A minibinder for an actinomycete pyridoxamine 5'-phosphate oxidase N-terminal domain-containing protein

Let's begin with the surface our binder covers: helices bearing hydrophobic and aromatic side chains, a few strands, and loops carrying several charges. It belongs to a pyridoxamine 5'-phosphate oxidase N-terminal domain-containing protein from Actinomycetes. Every structure and binding outcome I describe is computed, and none is measured.

Here is the target: MKVEQAQNFLRDHHHAVLSTWRKDGRSQLSPVIVALDGAGRVVLSTTEARAKTRNLRRDPRGSICVFTDRFFGPWVQVEGHAEVLSPDAGLDAEALKNLHGALSDEYPDWEAFLSNIHAEGRVAIRFTIERASGVTQP

And here is our starting binder, 66 residues long: SSESEAKAVEMLREMGFSDEKIEKLMPHFREFARKYAKAKGLGPDGDIDKVVETFATYVVLSAEAN

Predicted starting complex, target first:
């Protein structure tokens, strides 16, 4: 699969699993909400305290499997490498728009969100796609 | 400054925030912008785009699902 085909799938689907490498070489899998930035990189929100964050700071290689809400539906895996960004590094406007849209579907209680807006340790993971595979045909 | 507030409102609208949500975010923006400018040694008009972009990033990242 071409990277552009995977990027087209990621414009419409945001539920994913991120795979990172533990220190002992075992994979660590976690659910994430993902979106694209303006350069076709994958972005997601997390915190400094998460295992995915510590793993990617040590070993930036990873994989992301993006799927639909149907269990045996279409899916895409992307492989590549990540940067961990503090909020002051900034994300581009496309990333912010797309990530806000994806997260809003999962956070209907906006008032609870505002009460936690100053939570510490927020980072973005920005993931550059190097290879793609998957099954996107119905 | 009022210029930085106008840019923050514009960026939040472009990201898809409703006017109601933007109204509730603006007190947080004012507090953030004051603290950020002080911490970075910026004047009231210095680096407005960076202040706005950093706030918008912080807001979106604070909605993290996991």
């Amino acid at each position: 699969m071409k990277v552009e085909q995977a990027q087209n799938f990621l414009r419409d689907h945001h539920h994913a699993v991120l795979s990172t490498w533990r220190k002992d070489g075992r994979s660590q899998l976690s659910p994430v909400i993902v979106a694209l930035d303006g350069a076709g990189r994958v972005v997601l929100s997390t915190t400094e305290a998460r295992a995915k964050t510590r793993n990617l700071r040590r070993d930036p290689r990873g994989s992301i499997c993006v799927f639909t809400d149907r269990f045996f539906g279409p899916w895409v895996q992307v492989e590549g490498h990540a940067e961990v960004l503090s909020p002051d590094a900034g994300l581009d406007a496309e990333a912010l728009k797309n990530l806000h849209g994806a997260l809003s579907d999962e956070y209907p209680d906006w008032e609870a969100f505002l009460s936690n807006i100053h939570a510490e340790g927020r980072v973005a993971i920005r993931f550059t796609i190097e290879r793609a595979s998957g099954v996107t045909q119905p | 400054s009022s210029e930085s507030e106008a840019k923050a409102v514009e960026m939040l609208r472009e990201m898809g925030f409703s006017d109601e949500k933007i109204e509730k975010l603006m007190p947080h923006f004012r507090e953030f912008a004051r603290k950020y400018a002080k911490a970075k040694g910026l004047g009231p008009d210095g680096d407005i785009d960076k202040v706005v972009e950093t706030f918008a990033t912080y807001v979106v990242l604070s909605a993290e699902a996991n």

The binder's third helix supplies most of the interface, running from the target's P87 loop toward its S45 strand. The binder's second helix and the loop before it cover target W110 and its neighbours. Each variant is made from the running best and compared with it.

Here's my read on Y58E/A65Y: a large predicted loss in affinity. In the third helix, binder Y58 rests against target P87, I117 and H118 and hydrogen-bonds to the nearby backbone, while A65, in the tail, only grazes the target. The variant cannot be placed reliably. Either a charge at 58 or bulk at 65 could be responsible.

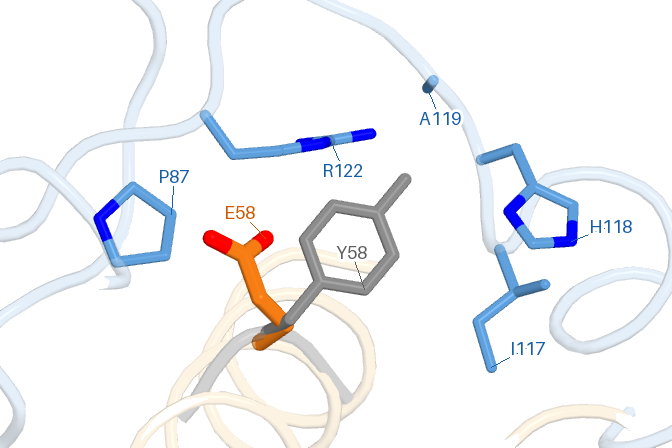
Y58E laid onto the earlier design's pose near target P87, I117 and H118, with the old side chain gray, the new one orange and target residues blue. In every panel, a dashed line is a polar contact in that particular model; some don't hold up in repeat predictions, and the text doesn't count them.

The Y58L/V59Y variant shows much poorer predicted binding. Leucine gives up the ring and hydroxyl of binder Y58, while tyrosine enlarges the neighbouring side chain, which meets target F113. No dependable complex emerges, so I can't separate lost interactions from crowding.

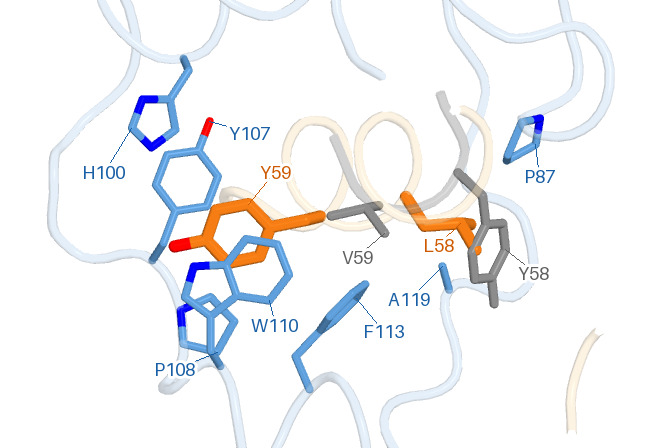
Y58L/V59Y, with target P87, W110 and F113.

For E31T/T54R/A63I/E64T, the computed classification is strongly affinity-reducing. Binder E31, in the second helix, hardly reaches the target. In the third, T54 meets target P87 and D88, A63 meets target L103 and F113, and E64 forms salt bridges with target R50 and R122. Threonine cannot keep those bridges, but the variant's placement is uncertain and no replacement can be singled out.

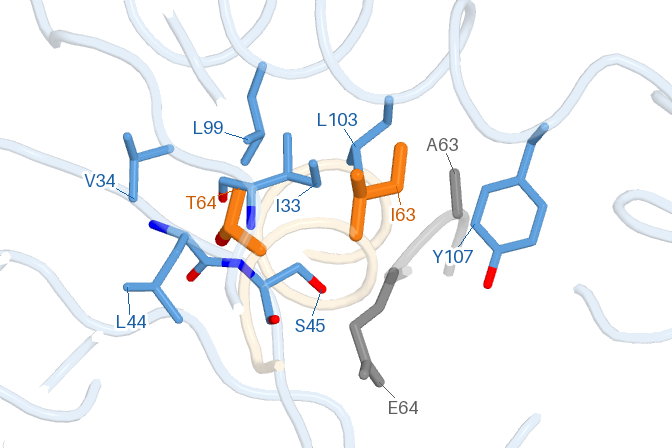
A63I and E64T laid onto the earlier pose, near target I33, S45 and L103.

The predicted binding verdict on L61K: greatly worsened. Binder L61 nestles among target S45, P87, V123 and A124, with its backbone hydrogen-bonded to S45. The lysine variant finds no convincing fit, and I infer that this largely nonpolar pocket cannot compensate for burying a charge.

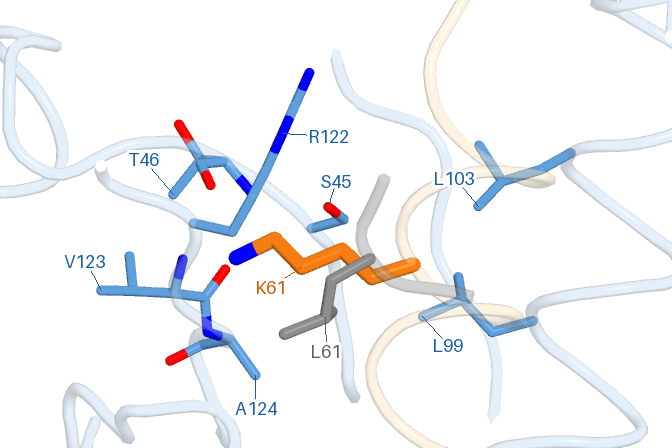
L61K laid onto the earlier pose, beside target S45, V123 and A124.

I'd call V60W/E64L a loser for predicted binding, by a wide margin. Binder V60 fits against target L96, L99 and H100, where tryptophan may be too large, and leucine removes the charge behind binder E64's salt bridges. Without a trustworthy structure, both explanations stay open.

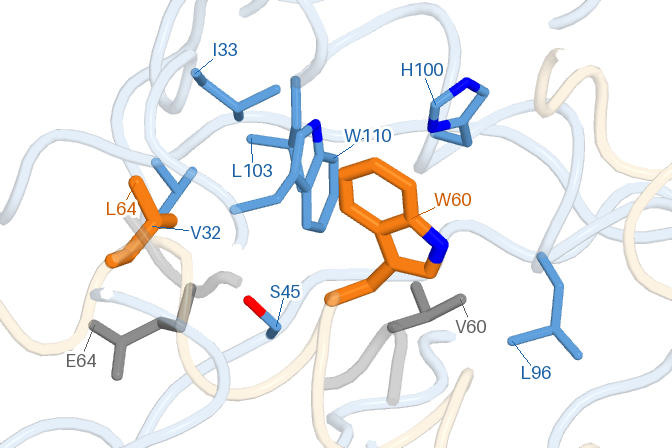
V60W/E64L, with target I33, L96, H100 and L103.

My read on E53K is a large predicted gain in affinity. Binder E53, in the third helix, has no lasting partner on the target, whereas lysine lies against target G90 and L91. Binder F32 and A56 also gain contact with target H118 and L96 respectively, while some hydrogen bonds elsewhere come and go. The target loop carries D88 and D92, so exchanging a negative charge for a positive one plausibly helps, although no new salt bridge appears. We carry E53K forward.

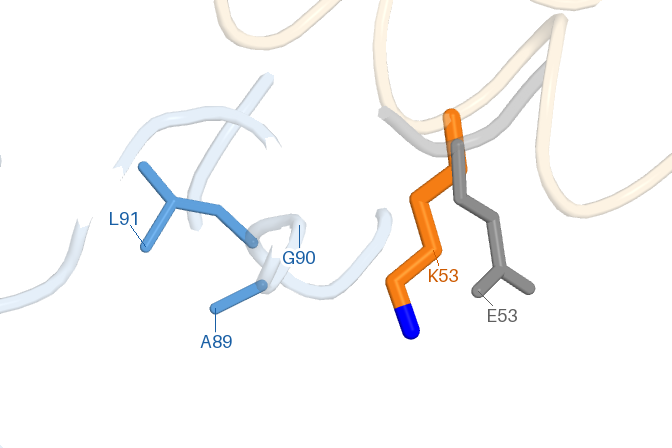
E53K beside target A89, G90 and L91.

The F17L/L61P variant shows far weaker modelled binding. Binder F17, in the loop after the first helix, leans on target H100 and W110, and leucine offers them less surface. Proline at 61 could distort the third helix where its backbone now bonds to target S45 and R122. These are guesses, since the variant has no reliable placement.

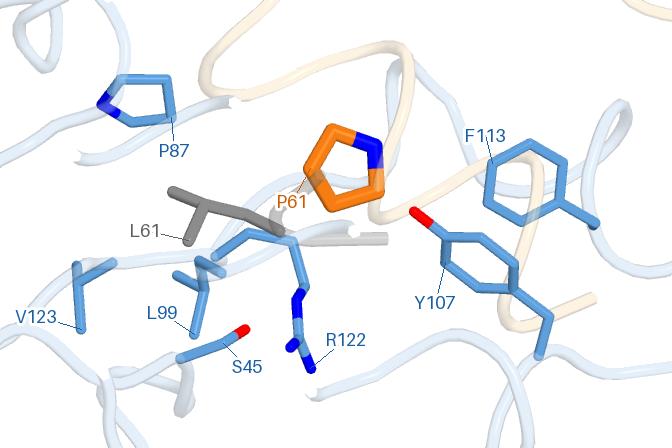
L61P laid onto the earlier pose, near target S45, P87 and R122.

The prediction classes T57V/E64A as strongly affinity-reducing. At binder 57, valine keeps target P87 and reaches L96, but loses G90, L91 and threonine's hydrogen bond to the L91 backbone. At binder 64, alanine touches target L103 but gives up the salt bridge to R122. Binder L61 also loses its backbone bond to that arginine. Either replacement could contribute.

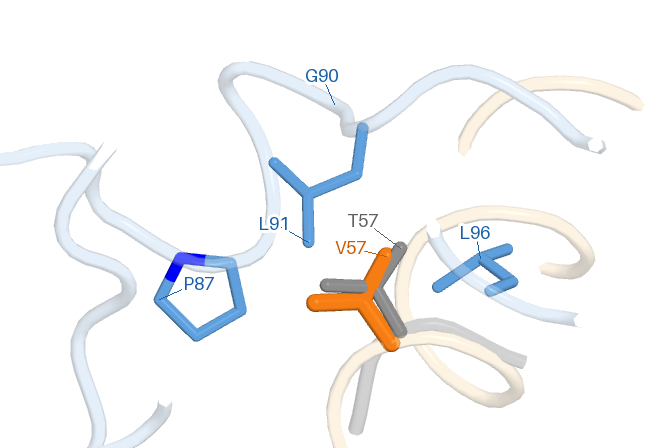
T57V among target P87, G90, L91 and L96.

For L61I/S62V, the verdict is that computed binding worsens sharply. The binder shifts on the target. Isoleucine stays near target V123 and A124 but loses leucine's backbone bonds to S45 and R122. Valine picks up a backbone bond to target S45, while serine's bonds to the target backbone at N116 and I117 disappear. Both new side chains branch close to the backbone, which may be awkward in this closely fitted helix.

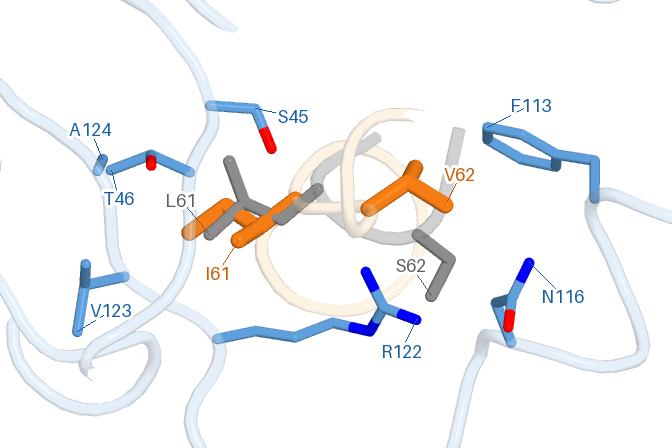
L61I/S62V, with target S45, F113, N116 and V123.

I'd call A63M/E64M a winner for predicted binding. At the end of the third helix, binder M63 reaches target H100, L103, S104 and F113, where alanine met L103 and Y107. Binder M64 trades the salt bridge with target R122 for contact with I33, L103 and Y107 and a backbone bond to S45. Covering this hydrophobic patch seems worth more than the charge pair, though the credit belongs to both replacements together. They join E53K in the running best.

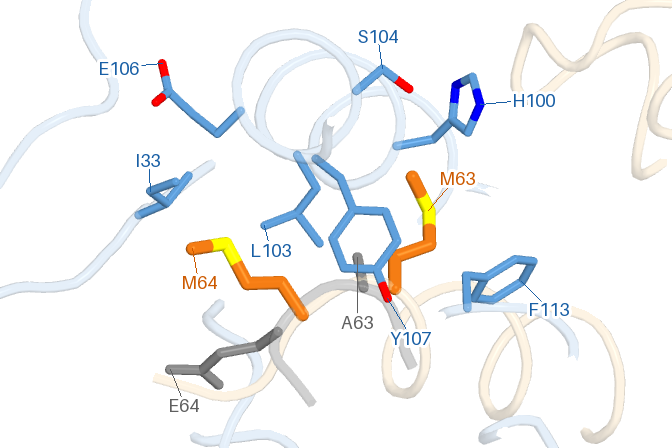
A63M/E64M, with target I33, H100, L103, Y107 and F113.

Here's my read on K53E/T57V: expect a large loss in affinity. Binder K53 and T57 both lie against the target loop around G90, and the variant cannot be positioned with confidence. Restoring glutamate reverses an earlier gain, making it my main suspect, but threonine's hydrogen bond goes at the same time.

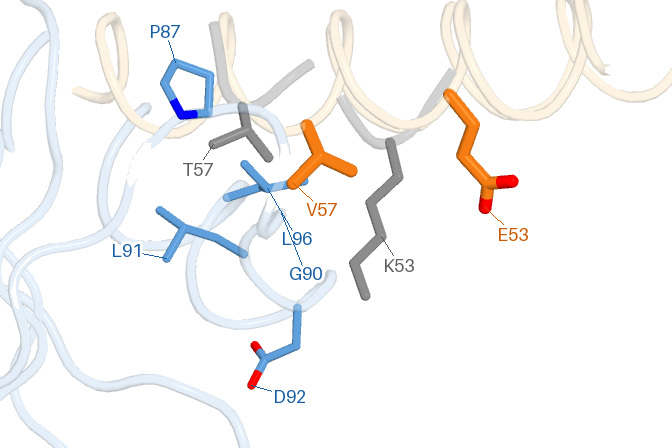
K53E/T57V laid onto the earlier pose, near target G90, L91 and D92.

The Y58L variant shows much poorer predicted binding. Leucine only brushes target I117 and A119, losing tyrosine's hydrogen bonds and its contact with target P87. Elsewhere, binder H28 loses its hydrogen bond to target H118, and binder M64 its backbone bond to target S45. The disturbance appears to spread beyond the replaced residue.

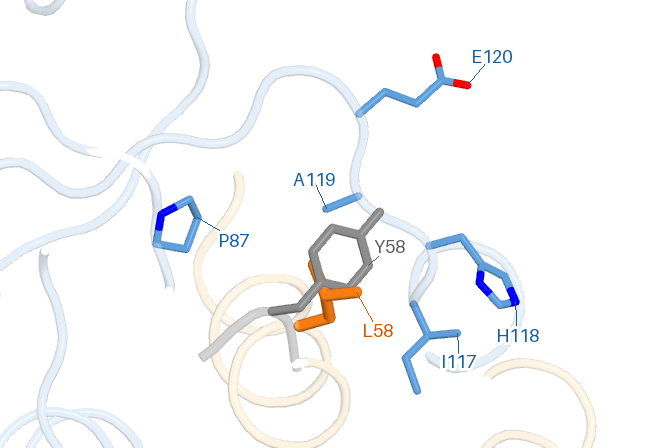
Y58L, with target P87, I117, H118 and A119.

For Y58V, the computed classification is roughly affinity-neutral. Valine also gives up tyrosine's hydrogen bonds, yet it sits against target P87 and A119, and binder H28 exchanges its bond to target H118 for contact with L114. So those hydrogen bonds look dispensable. Keeping hold of target P87 may be what distinguishes valine from leucine. The running best retains Y58.

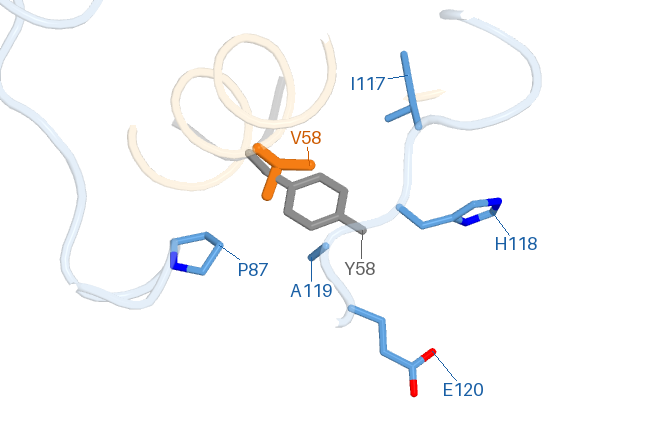
Y58V, with target P87, I117, H118 and A119.

The predicted binding verdict on S62V: much worse. Binder S62 lies against target F113 and I117, and with valine there, no credible complex forms. Despite the hydrophobic neighbours, I suspect there is room only for a small side chain, which would also fit the L61I/S62V result.

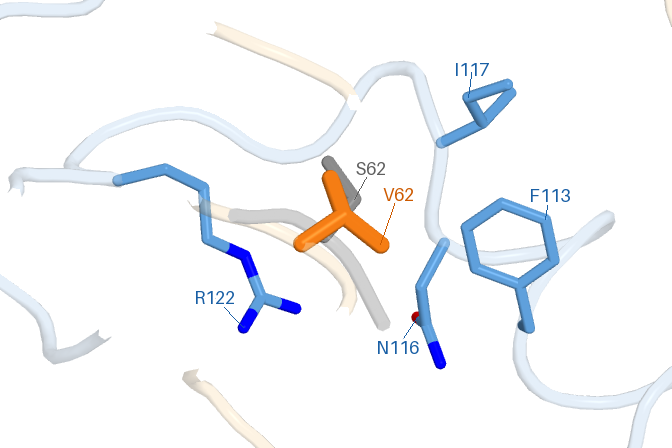
S62V laid onto the earlier pose, beside target F113, N116 and I117.

I'd call T54F about neutral for predicted binding. Binder T54 now only skims target P87 and D88, and phenylalanine makes fuller contact with both. However, binder K50 loses its hold on target D88, including a hydrogen bond to the backbone. The changes may cancel, and we keep T54.

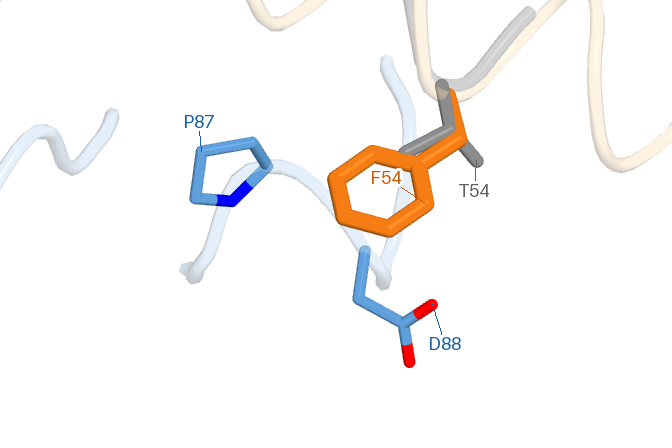
T54F beside target P87 and D88.

My read on Y36K/L61Y is a large drop in predicted affinity. Binder K36, in the second helix, forms a salt bridge with target D88, which tyrosine scarcely reached. Binder Y61 adds target P87 and L91 to leucine's neighbours but loses the backbone bond to S45, and binder K50 lets go of target D88. The ring may be too big to seat properly, though the contacts alone don't settle the cause.

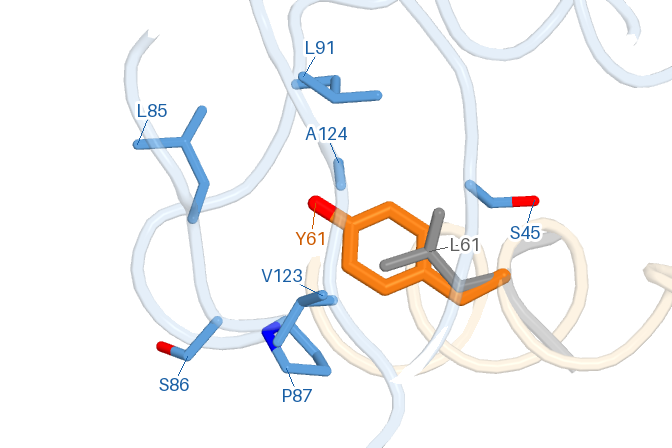
L61Y among target S45, P87, L91, V123 and A124.

The T57V/M63L/M64F/N66R variant shows better predicted binding. Binder V57 loses threonine's hydrogen bond but keeps its neighbours and adds target L96, while binder K53 now bonds to the backbone of target L91. Binder L63 keeps target H100, L103 and F113 and exchanges S104 for Y107 and P108. Binder F64 settles against target I33, S45, L99 and L103, without methionine's backbone bond. In the tail, R66 gives up asparagine's backbone bond to target K52 and only grazes target R50. A closer hydrophobic fit is plausible, but no replacement is isolated, and all four are kept.

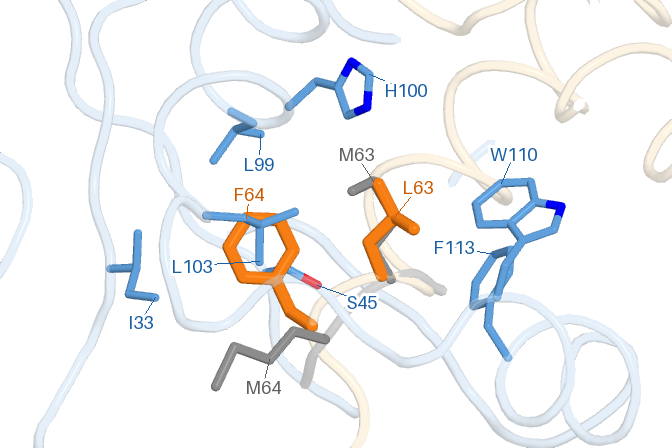
M63L and M64F, with target I33, L99, H100, L103 and F113.

That makes E53K/T57V/A63L/E64F/N66R, written relative to the start, our best design overall, and it is predicted to bind far better than the starting binder.

Its sequence is: SSESEAKAVEMLREMGFSDEKIEKLMPHFREFARKYAKAKGLGPDGDIDKVVKTFAVYVVLSLFAR

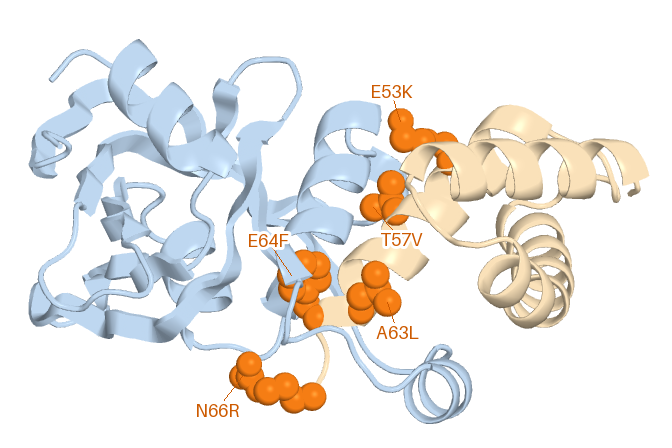
The whole final complex, with the target pale blue, the binder pale orange and side chains that differ from the start as orange spheres.

So what does this target want? The predictions favor a binder whose third helix carries the interface, supported by F17 and the second helix around target W110 and L114. They favor lysine over glutamate at binder 53, beside the target's acidic loop, and sizeable hydrophobic side chains together at binder 63 and 64, over the patch around target L103. In between, they favor keeping leucine at 61 and the small serine at 62. The valines at 59 and 60 stay too, although aromatic replacements there are tested only in pairs.

There is some latitude: binder 54 accepts threonine or phenylalanine, and 58 accepts tyrosine or valine, both of which reach target P87. Valine at 57 appears in the best design and in two much poorer variants, so its own contribution is unresolved. The predictions argue most directly against glutamate at 53, leucine at 58, lysine at 61 and valine at 62, and, from combined replacements only, against proline, isoleucine or tyrosine at 61.